# An antibody Fv on the sheet face of ribosomal protein bS6

The binder covers an exposed β-sheet and its adjoining loops on small ribosomal subunit protein bS6 from Paenarthrobacter aurescens. It is a mixed surface, with aromatic and aliphatic side chains lying among glutamates, arginines and lysines.

Target sequence: MRPYELMVIIDPEVEERTVESSLQKFLNVITTDGGTIEKVDIWGRRRLAYDIKKKSEGIYAVVNFTAAPATAKELDRQLSLNETIMRTKIIRPEDQKVVAE

Starting antibody Fv: VH: QVQLVQSGAEVKKPGASVKVSCKASGYTFTSYYTHWVRQAPGQGLEWMGYINPNSGDTKYHQNFKDRVTMTRDTSISTAYMELSRLRSDDTAVYYCARPRVSVPRGGELGYWGQGTTVTVSS VL: DIVMSQSPSSLSASVGDRVTITCKSSQSLVNTIYVIIYLAWYQQKPGKSPKLLIYWASPLQSGVPDRFSGSGSGTDFTLTISSLQPEDFATYYCQQSLKGTTFGQGTKLEIK

The two are predicted to dock like this:
């Protein structure tokens, strides 16, 4: 089991209040595989640094979780197939490394 | 409620060392990097480096890497910056600061200590 | 190091004026993982610690009045004060945090 951080950017036309419940359906892969969700943080609608899928805004959600590497891969795969999810990144938090240069 | 309280002013001679402390309260010390920034009189802000207080890992700006050591004591939620082989142009106010958010998302420094004046004079 | 250049180095303005301060970076400040611009603005008054005003180029830090705004993309950024108040006398710094940290040289704002 390893710590991960998931960042998703969701289509800004989605209702912000429905984001957490919609995201939980995907996050179930974590708990089903014996992982743990430490935090779900809905940052809300924010301006993008550059356009994604012709949108200049997106709804940001950040999730800290612990899971097997295979579980993180399956979560990434499921999220990447969803039409309303514009971007998905799963990274390992740096517990012994400096931030990227 | 987040608070960074630094040690008091220091007067040093060239060639000496100084160690500044920064005691954190109001947050989980090990969840946020501690940065060190200095400001010479009448000058701008100069980033010196940071420490990850969970692991002890550091990153130093190239201008300081040969003379600076950043450490911490997690049992008392305190970070330290030591600068050796002091020169007169090391006279500055030294700040500790904490990012707005936990790593790895950035170094926007939301909370600052009160500063520690270090004077280096012969 | 990513070089941060501010302009002007100083300016004088009256209460109620609109003030714009610019900052240019030597390379793009876009983080491609989060799609976020790692540019911040700080206010510093004499004898005081810097205060974060704006992070990620545009959102305001908690407690910052809405007369402050930030904009820009890529390498060119602005801080705007829409209606200058007497308490806005200070020096303003931009900061990149994409690769290490670099501050601009500062812009001193004097109020008539």

Numbering runs sequentially along each chain and follows no antibody scheme. All structures and binding outcomes here are computational predictions, and none comes from an assay.

In the starting model, light-chain CDR-L1 lies across the sheet and reaches the target loop from L48 to I52. Heavy-chain CDR-H3 and light-chain CDR-L2 meet at target W43, while the other heavy-chain loops face the target's C-terminal stretch. Each mutant is built on the current lead and compared with it.

## CDR-H3 against the sheet

With heavy-chain R105G in place, the binder is predicted to fall far short of the starting design. This CDR-H3 arginine forms a salt bridge with target E5 and rests on target W43. Glycine can do neither, which probably explains the loss, although the mutant cannot be placed reliably on the target.

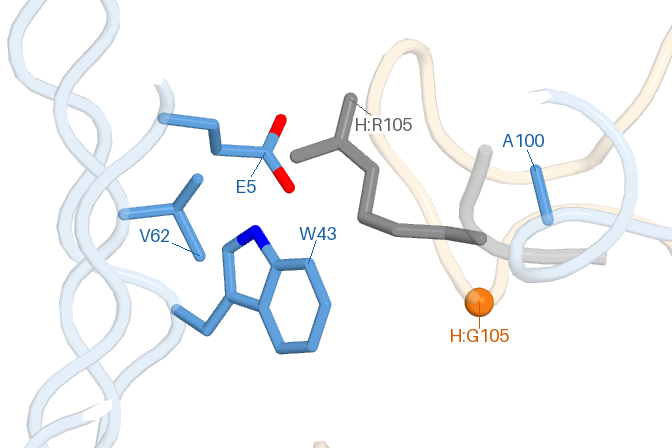
Heavy-chain R105G, with the old side chain in gray, the new residue in orange and target E5, W43 and V62 in blue. Throughout, dashed lines are the polar contacts of just the one model drawn; some don't hold up in repeat predictions, and the text doesn't count them.

When heavy-chain P104G is introduced, predicted binding weakens. The proline only grazes target E5 and V99, and the glycine mutant's position is uncertain. With so little direct contact to lose, the likelier cost is a more flexible CDR-H3.

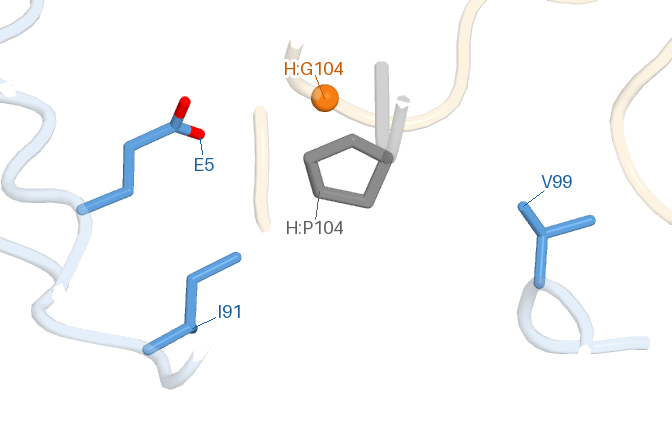
Heavy-chain P104G overlaid on the earlier pose, near target E5, I91 and V99.

## The light-chain loops and the CDR-H2 rim

In the light-chain W56L mutant, the modelled interaction is much weaker. The CDR-L2 tryptophan lies against target W43 and R46, and with leucine no dependable binding mode emerges. A broad aromatic ring suits both another indole and an arginine, and leucine presumably offers too little flat surface.

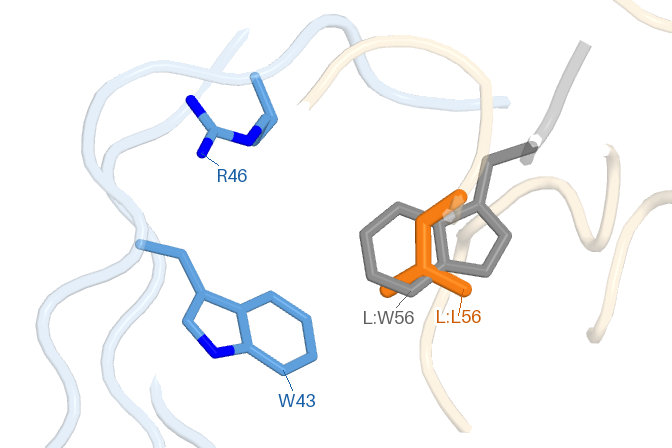
Light-chain W56L beside target W43 and R46.

The light-chain V35M mutant is predicted to bind far worse. This CDR-L1 valine nestles among target I9, L48, A49, Y50, I52 and R87, while its backbone hydrogen-bonds to the target's A49 backbone and to Y60. The methionine complex is too uncertain to read, but a longer side chain may overfill the pocket and pull those bonds apart.

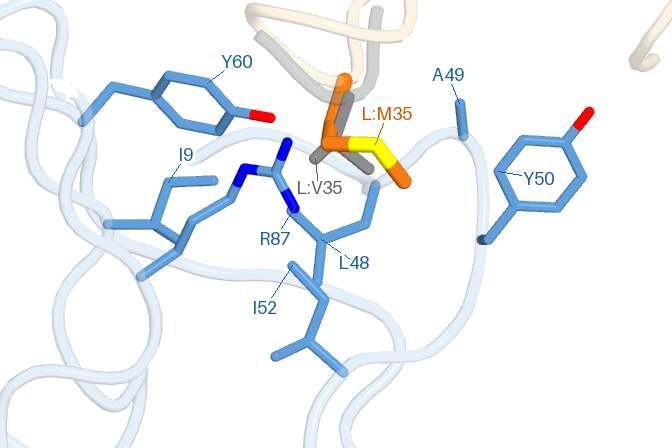
Light-chain V35M among target I9, L48, A49, Y50, I52, Y60 and R87.

With heavy-chain R105L, the binder is expected to trail the current lead by a wide margin. Leucine could in principle still cover target W43, but it cannot replace the salt bridge to target E5, and the mutant finds no convincing fit. Hydrophobic bulk alone seems insufficient here.

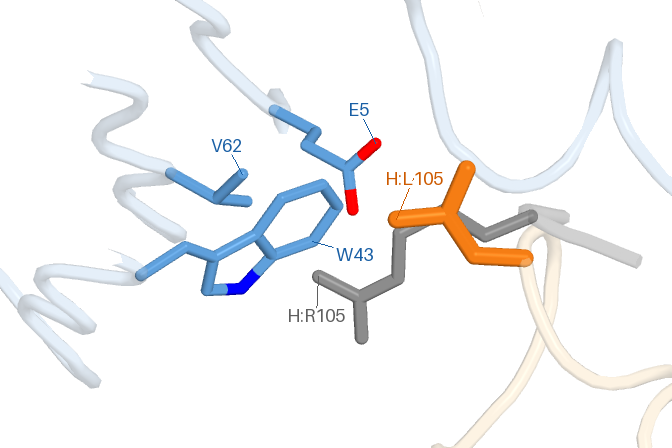
Heavy-chain R105L with target E5, W43 and V62.

Introducing heavy-chain D57E leaves computed binding essentially unchanged. The CDR-H2 aspartate just brushes target K97, and the glutamate keeps no lasting contact, so little appears to be at stake. The starting design remains the current lead.

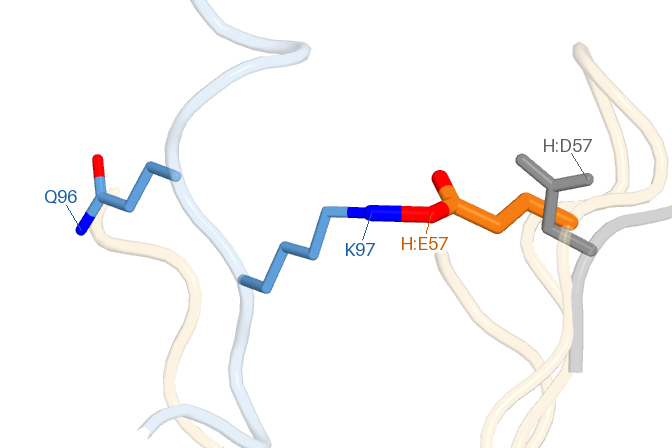
Heavy-chain D57E near target Q96 and K97.

In the light-chain Y34A mutant, the predicted interaction weakens sharply. The CDR-L1 tyrosine hydrogen-bonds to target E5, covers target M7 and bonds through its backbone to target Y60. Alanine yields no trustworthy pose, plausibly because the ring and its hydroxyl are both gone.

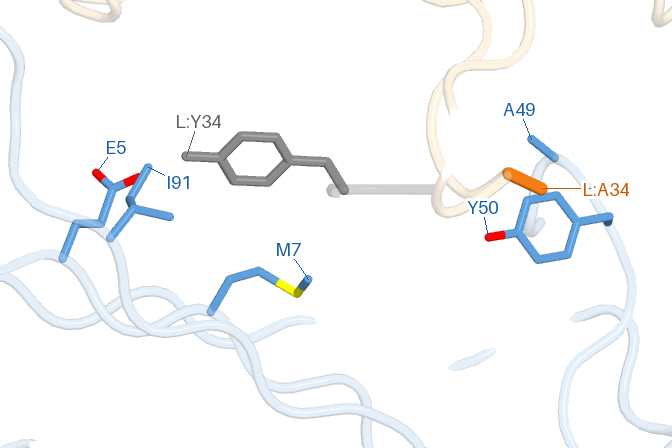
Light-chain Y34A overlaid on the earlier pose, with target E5, M7 and I91.

The light-chain I36Q mutant is predicted to bind better and becomes the current lead. Isoleucine simply leans on target Y60. Glutamine keeps that contact and adds hydrogen bonds to Y60 and the backbone of target R47. Satisfying these polar groups apparently outweighs the loss of packing between light-chain V35 and target R87.

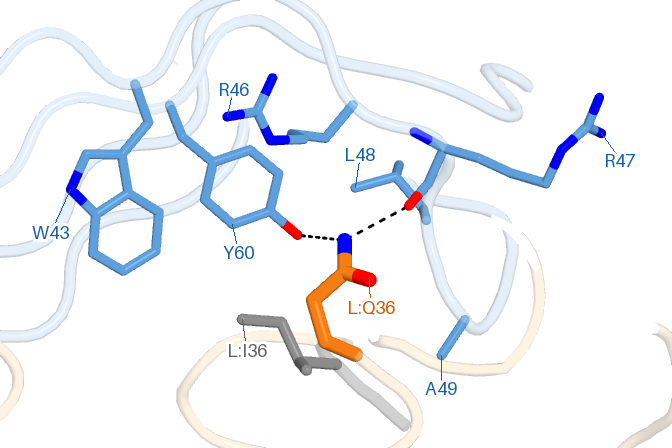
Light-chain I36Q with target R46, R47, L48 and Y60.

With light-chain Y34S added, the binder is modelled as far poorer than this new lead. Here the tyrosine touches target W43 as well as M7, and still bonds to target E5. Serine retains a hydroxyl but is probably too short to reach the glutamate or cover the sheet, and its complex is poorly defined.

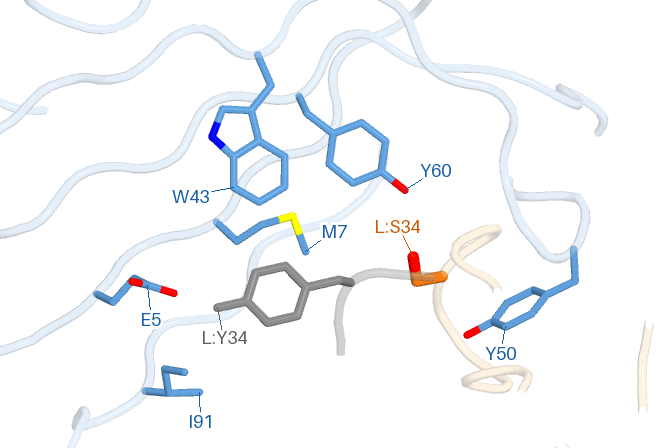
Light-chain Y34S overlaid on the earlier pose, with target E5, M7, W43 and Y60.

## Around target W43 and E5

When heavy-chain G106L enters the current lead, predicted binding improves, and the substitution is kept. Glycine makes no persistent contact, whereas leucine settles against target W43. The gain likely comes from burying more of that exposed ring.

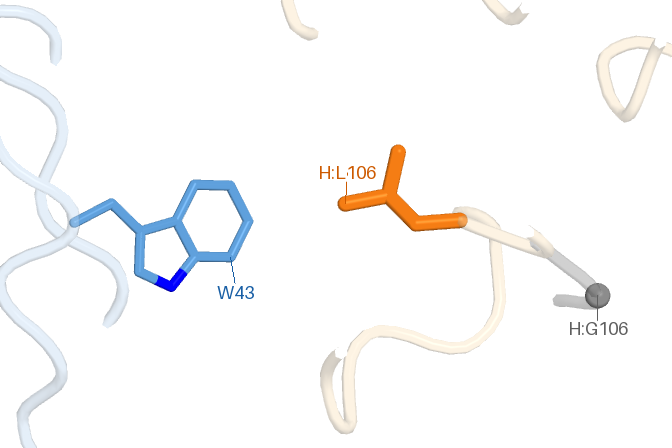
Heavy-chain G106L beside target W43, with the earlier binder overlaid on the new pose.

In the light-chain Y34L mutant, the computed interaction is greatly weakened. Leucine cannot make tyrosine's hydrogen bond to target E5, and it lacks the flat ring that lies over target M7 and W43. No reliable new contacts can be assigned, but hydrophobicity by itself does not seem to serve this position.

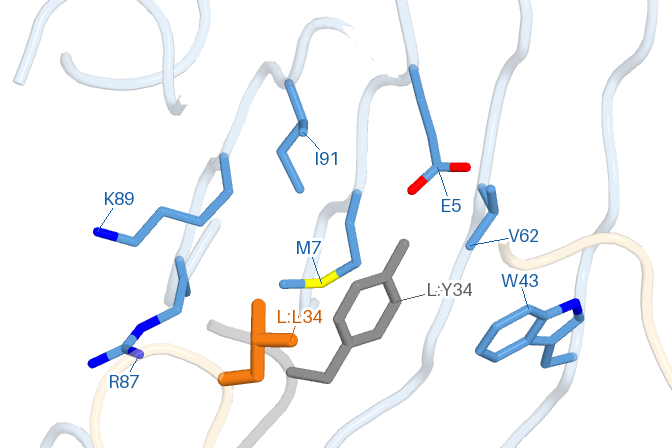
Light-chain Y34L overlaid on the earlier pose, with target E5, M7, W43 and I91.

The heavy-chain V103S mutant is expected to bind better and takes over as the current lead. Valine presses against target E5 and W43, putting a nonpolar group beside a carboxylate. Serine trades that packing for a hydrogen bond to E5, probably a better match for the charge.

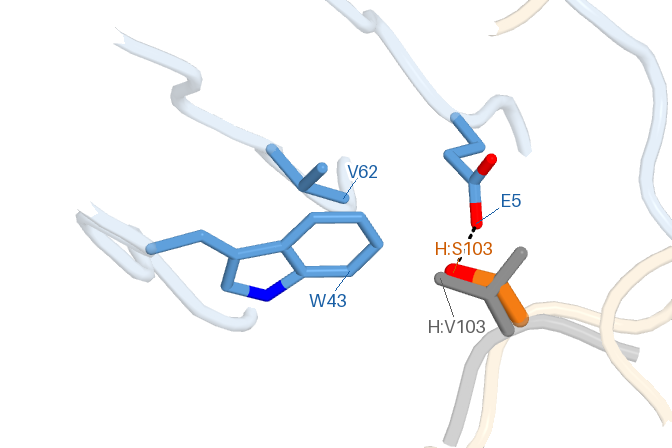
Heavy-chain V103S with target E5, W43 and V62.

## CDR-L1 and the margins of the site

With light-chain Q36I, a return to the starting residue, the binder is predicted to lag far behind the current lead. Isoleucine still contacts target Y60 but loses the hydrogen bonds to it and to the target R47 backbone. Elsewhere, heavy-chain R100 comes close to the like-charged target R46 and heavy-chain P104 leaves target P93, though light-chain I37 gains contact with target A49. The reversal supports a role for the glutamine's amide, and glutamine stays.

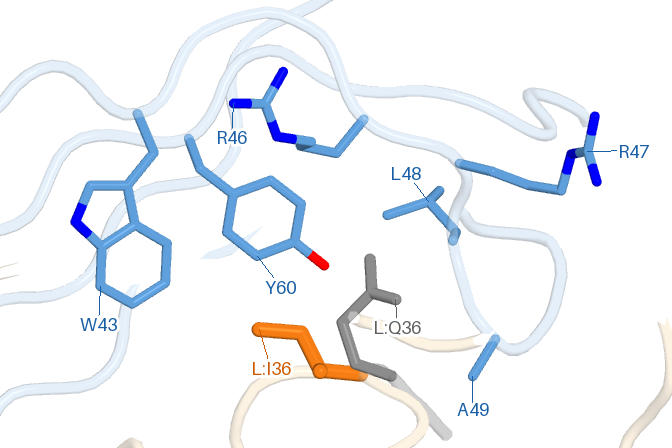
Light-chain Q36I with target R46, R47, A49 and Y60.

Bringing in light-chain P59A leaves modelled binding about where it was. Either residue at this CDR-L2 position only skims target R46. Light-chain I37 picks up packing with target A49 to no evident benefit, and the proline is retained.

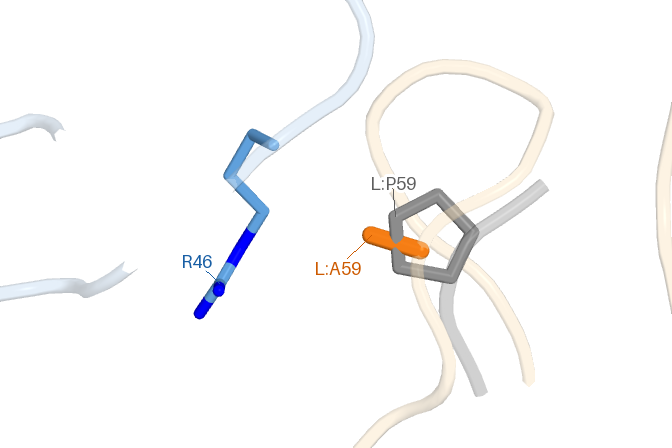
Light-chain P59A near target R46.

In the heavy-chain R105Q mutant, the predicted interaction is preserved, and the current lead stands. By now the arginine has left target E5 and makes only glancing contact with target I91 and K97, much as glutamine does with target I91 and Q96. Glycine and leucine were tested while the salt bridge was present. Heavy-chain S103 may have taken over the job of pairing with E5, or glutamine may simply be a gentler replacement; these mutants cannot separate the two.

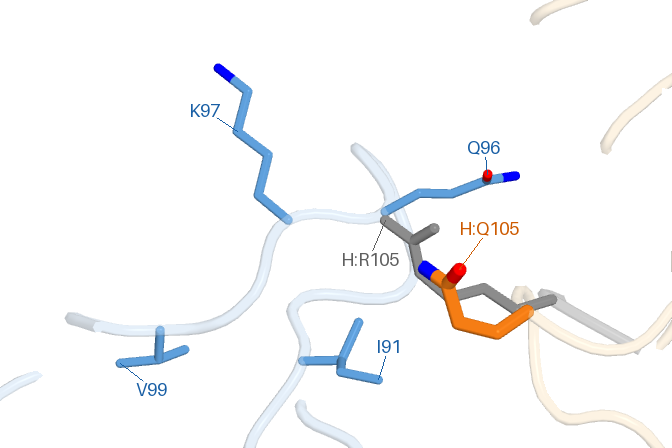
Heavy-chain R105Q near target I91, Q96, K97 and V99.

The heavy-chain N52D mutant is computed to bind worse. The CDR-H2 asparagine sits just within reach of target E94, and aspartate holds no stable contact. So faint a contact explains little, but repulsion between the carboxylates is a reasonable guess.

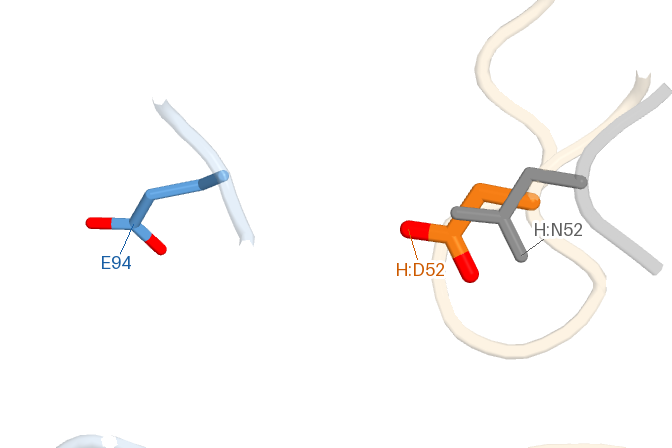
Heavy-chain N52D near target E94.

With light-chain Y38L in place, the binder is predicted to outbind the current lead, and the substitution is carried forward. Neither residue consistently touches the target, but the backbone of light-chain I33 regains a hydrogen bond to target R87 seen in the starting model. Leucine may let CDR-L1 seat differently, though direct contacts do not explain the gain.

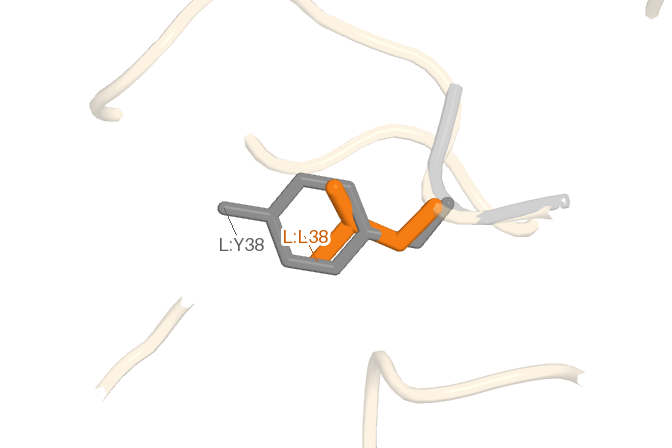
Light-chain Y38L, with no target residue close enough to be drawn.

When light-chain Y34R is introduced, predicted binding drops steeply. Arginine forms a salt bridge with target E5 and keeps the contacts with target M7 and Y60, but loses tyrosine's packing against target W43 and I91. The binder also shifts: heavy-chain P104 parts from target P93 and Q96, light-chain I33 leaves target V98, and heavy-chain R100 approaches target R46, while light-chain I37 meets target A49. Pairing with the glutamate apparently cannot make up for the missing ring.

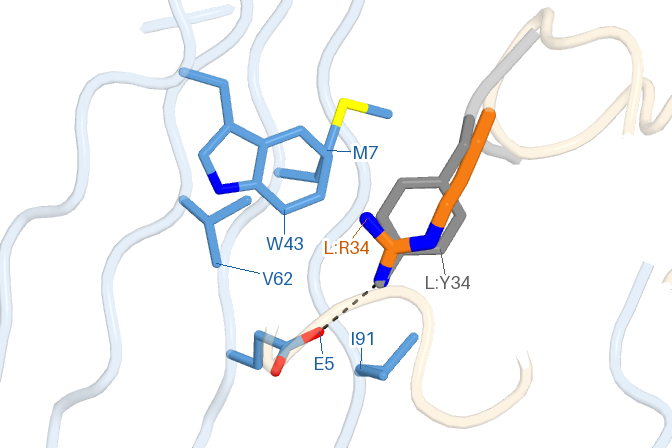
Light-chain Y34R with target E5, M7, W43, V62 and I91.

## The interface as a whole

The best design of the series carries light-chain I36Q and Y38L with heavy-chain V103S and G106L. It is predicted to bind far better than the starting Fv, and its interface is modelled with confidence.

Final sequence: VH: QVQLVQSGAEVKKPGASVKVSCKASGYTFTSYYTHWVRQAPGQGLEWMGYINPNSGDTKYHQNFKDRVTMTRDTSISTAYMELSRLRSDDTAVYYCARPRVSSPRLGELGYWGQGTTVTVSS VL: DIVMSQSPSSLSASVGDRVTITCKSSQSLVNTIYVQILLAWYQQKPGKSPKLLIYWASPLQSGVPDRFSGSGSGTDFTLTISSLQPEDFATYYCQQSLKGTTFGQGTKLEIK

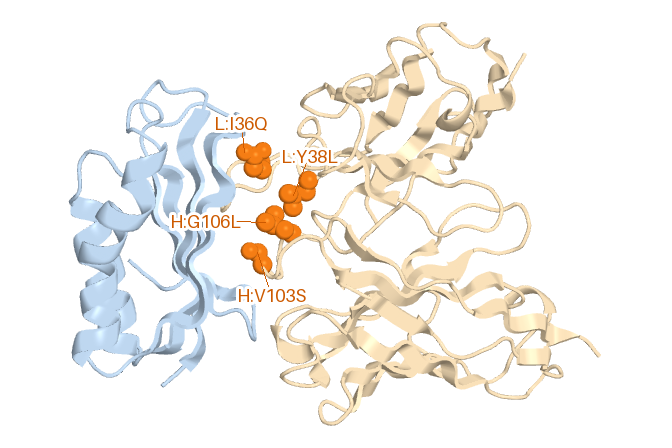
The whole final complex, with the target in pale blue, the binder in pale orange and the side chains that differ from the start as orange spheres.

The predictions favor a binder anchored by CDR-L1. Light-chain 34 does best as tyrosine, which combines a ring over target M7, W43 and I91 with a hydrogen bond to target E5. Light-chain 35 suits a compact valine in the pocket by the target loop, and light-chain 36 a glutamine that bonds to target Y60 and the R47 backbone. At light-chain 38, leucine is preferred to tyrosine, probably for indirect reasons.

Around target W43, the models favor generous cover from light-chain W56 and heavy-chain L106. Neighbouring target E5 calls for a polar partner such as heavy-chain S103, and proline at heavy-chain 104 may help hold that loop in shape. Heavy-chain 105 fares badly as glycine or leucine while it pairs with E5, but accepts glutamine in a later lead where it does not.

The changes to avoid, on these predictions, are removing the aromatic rings at light-chain 34 and 56, lengthening light-chain 35, returning light-chain 36 to a nonpolar residue, and placing an acid at heavy-chain 52 near target E94. The modest substitutions tried on the rim, at heavy-chain 57 and light-chain 59, make little predicted difference.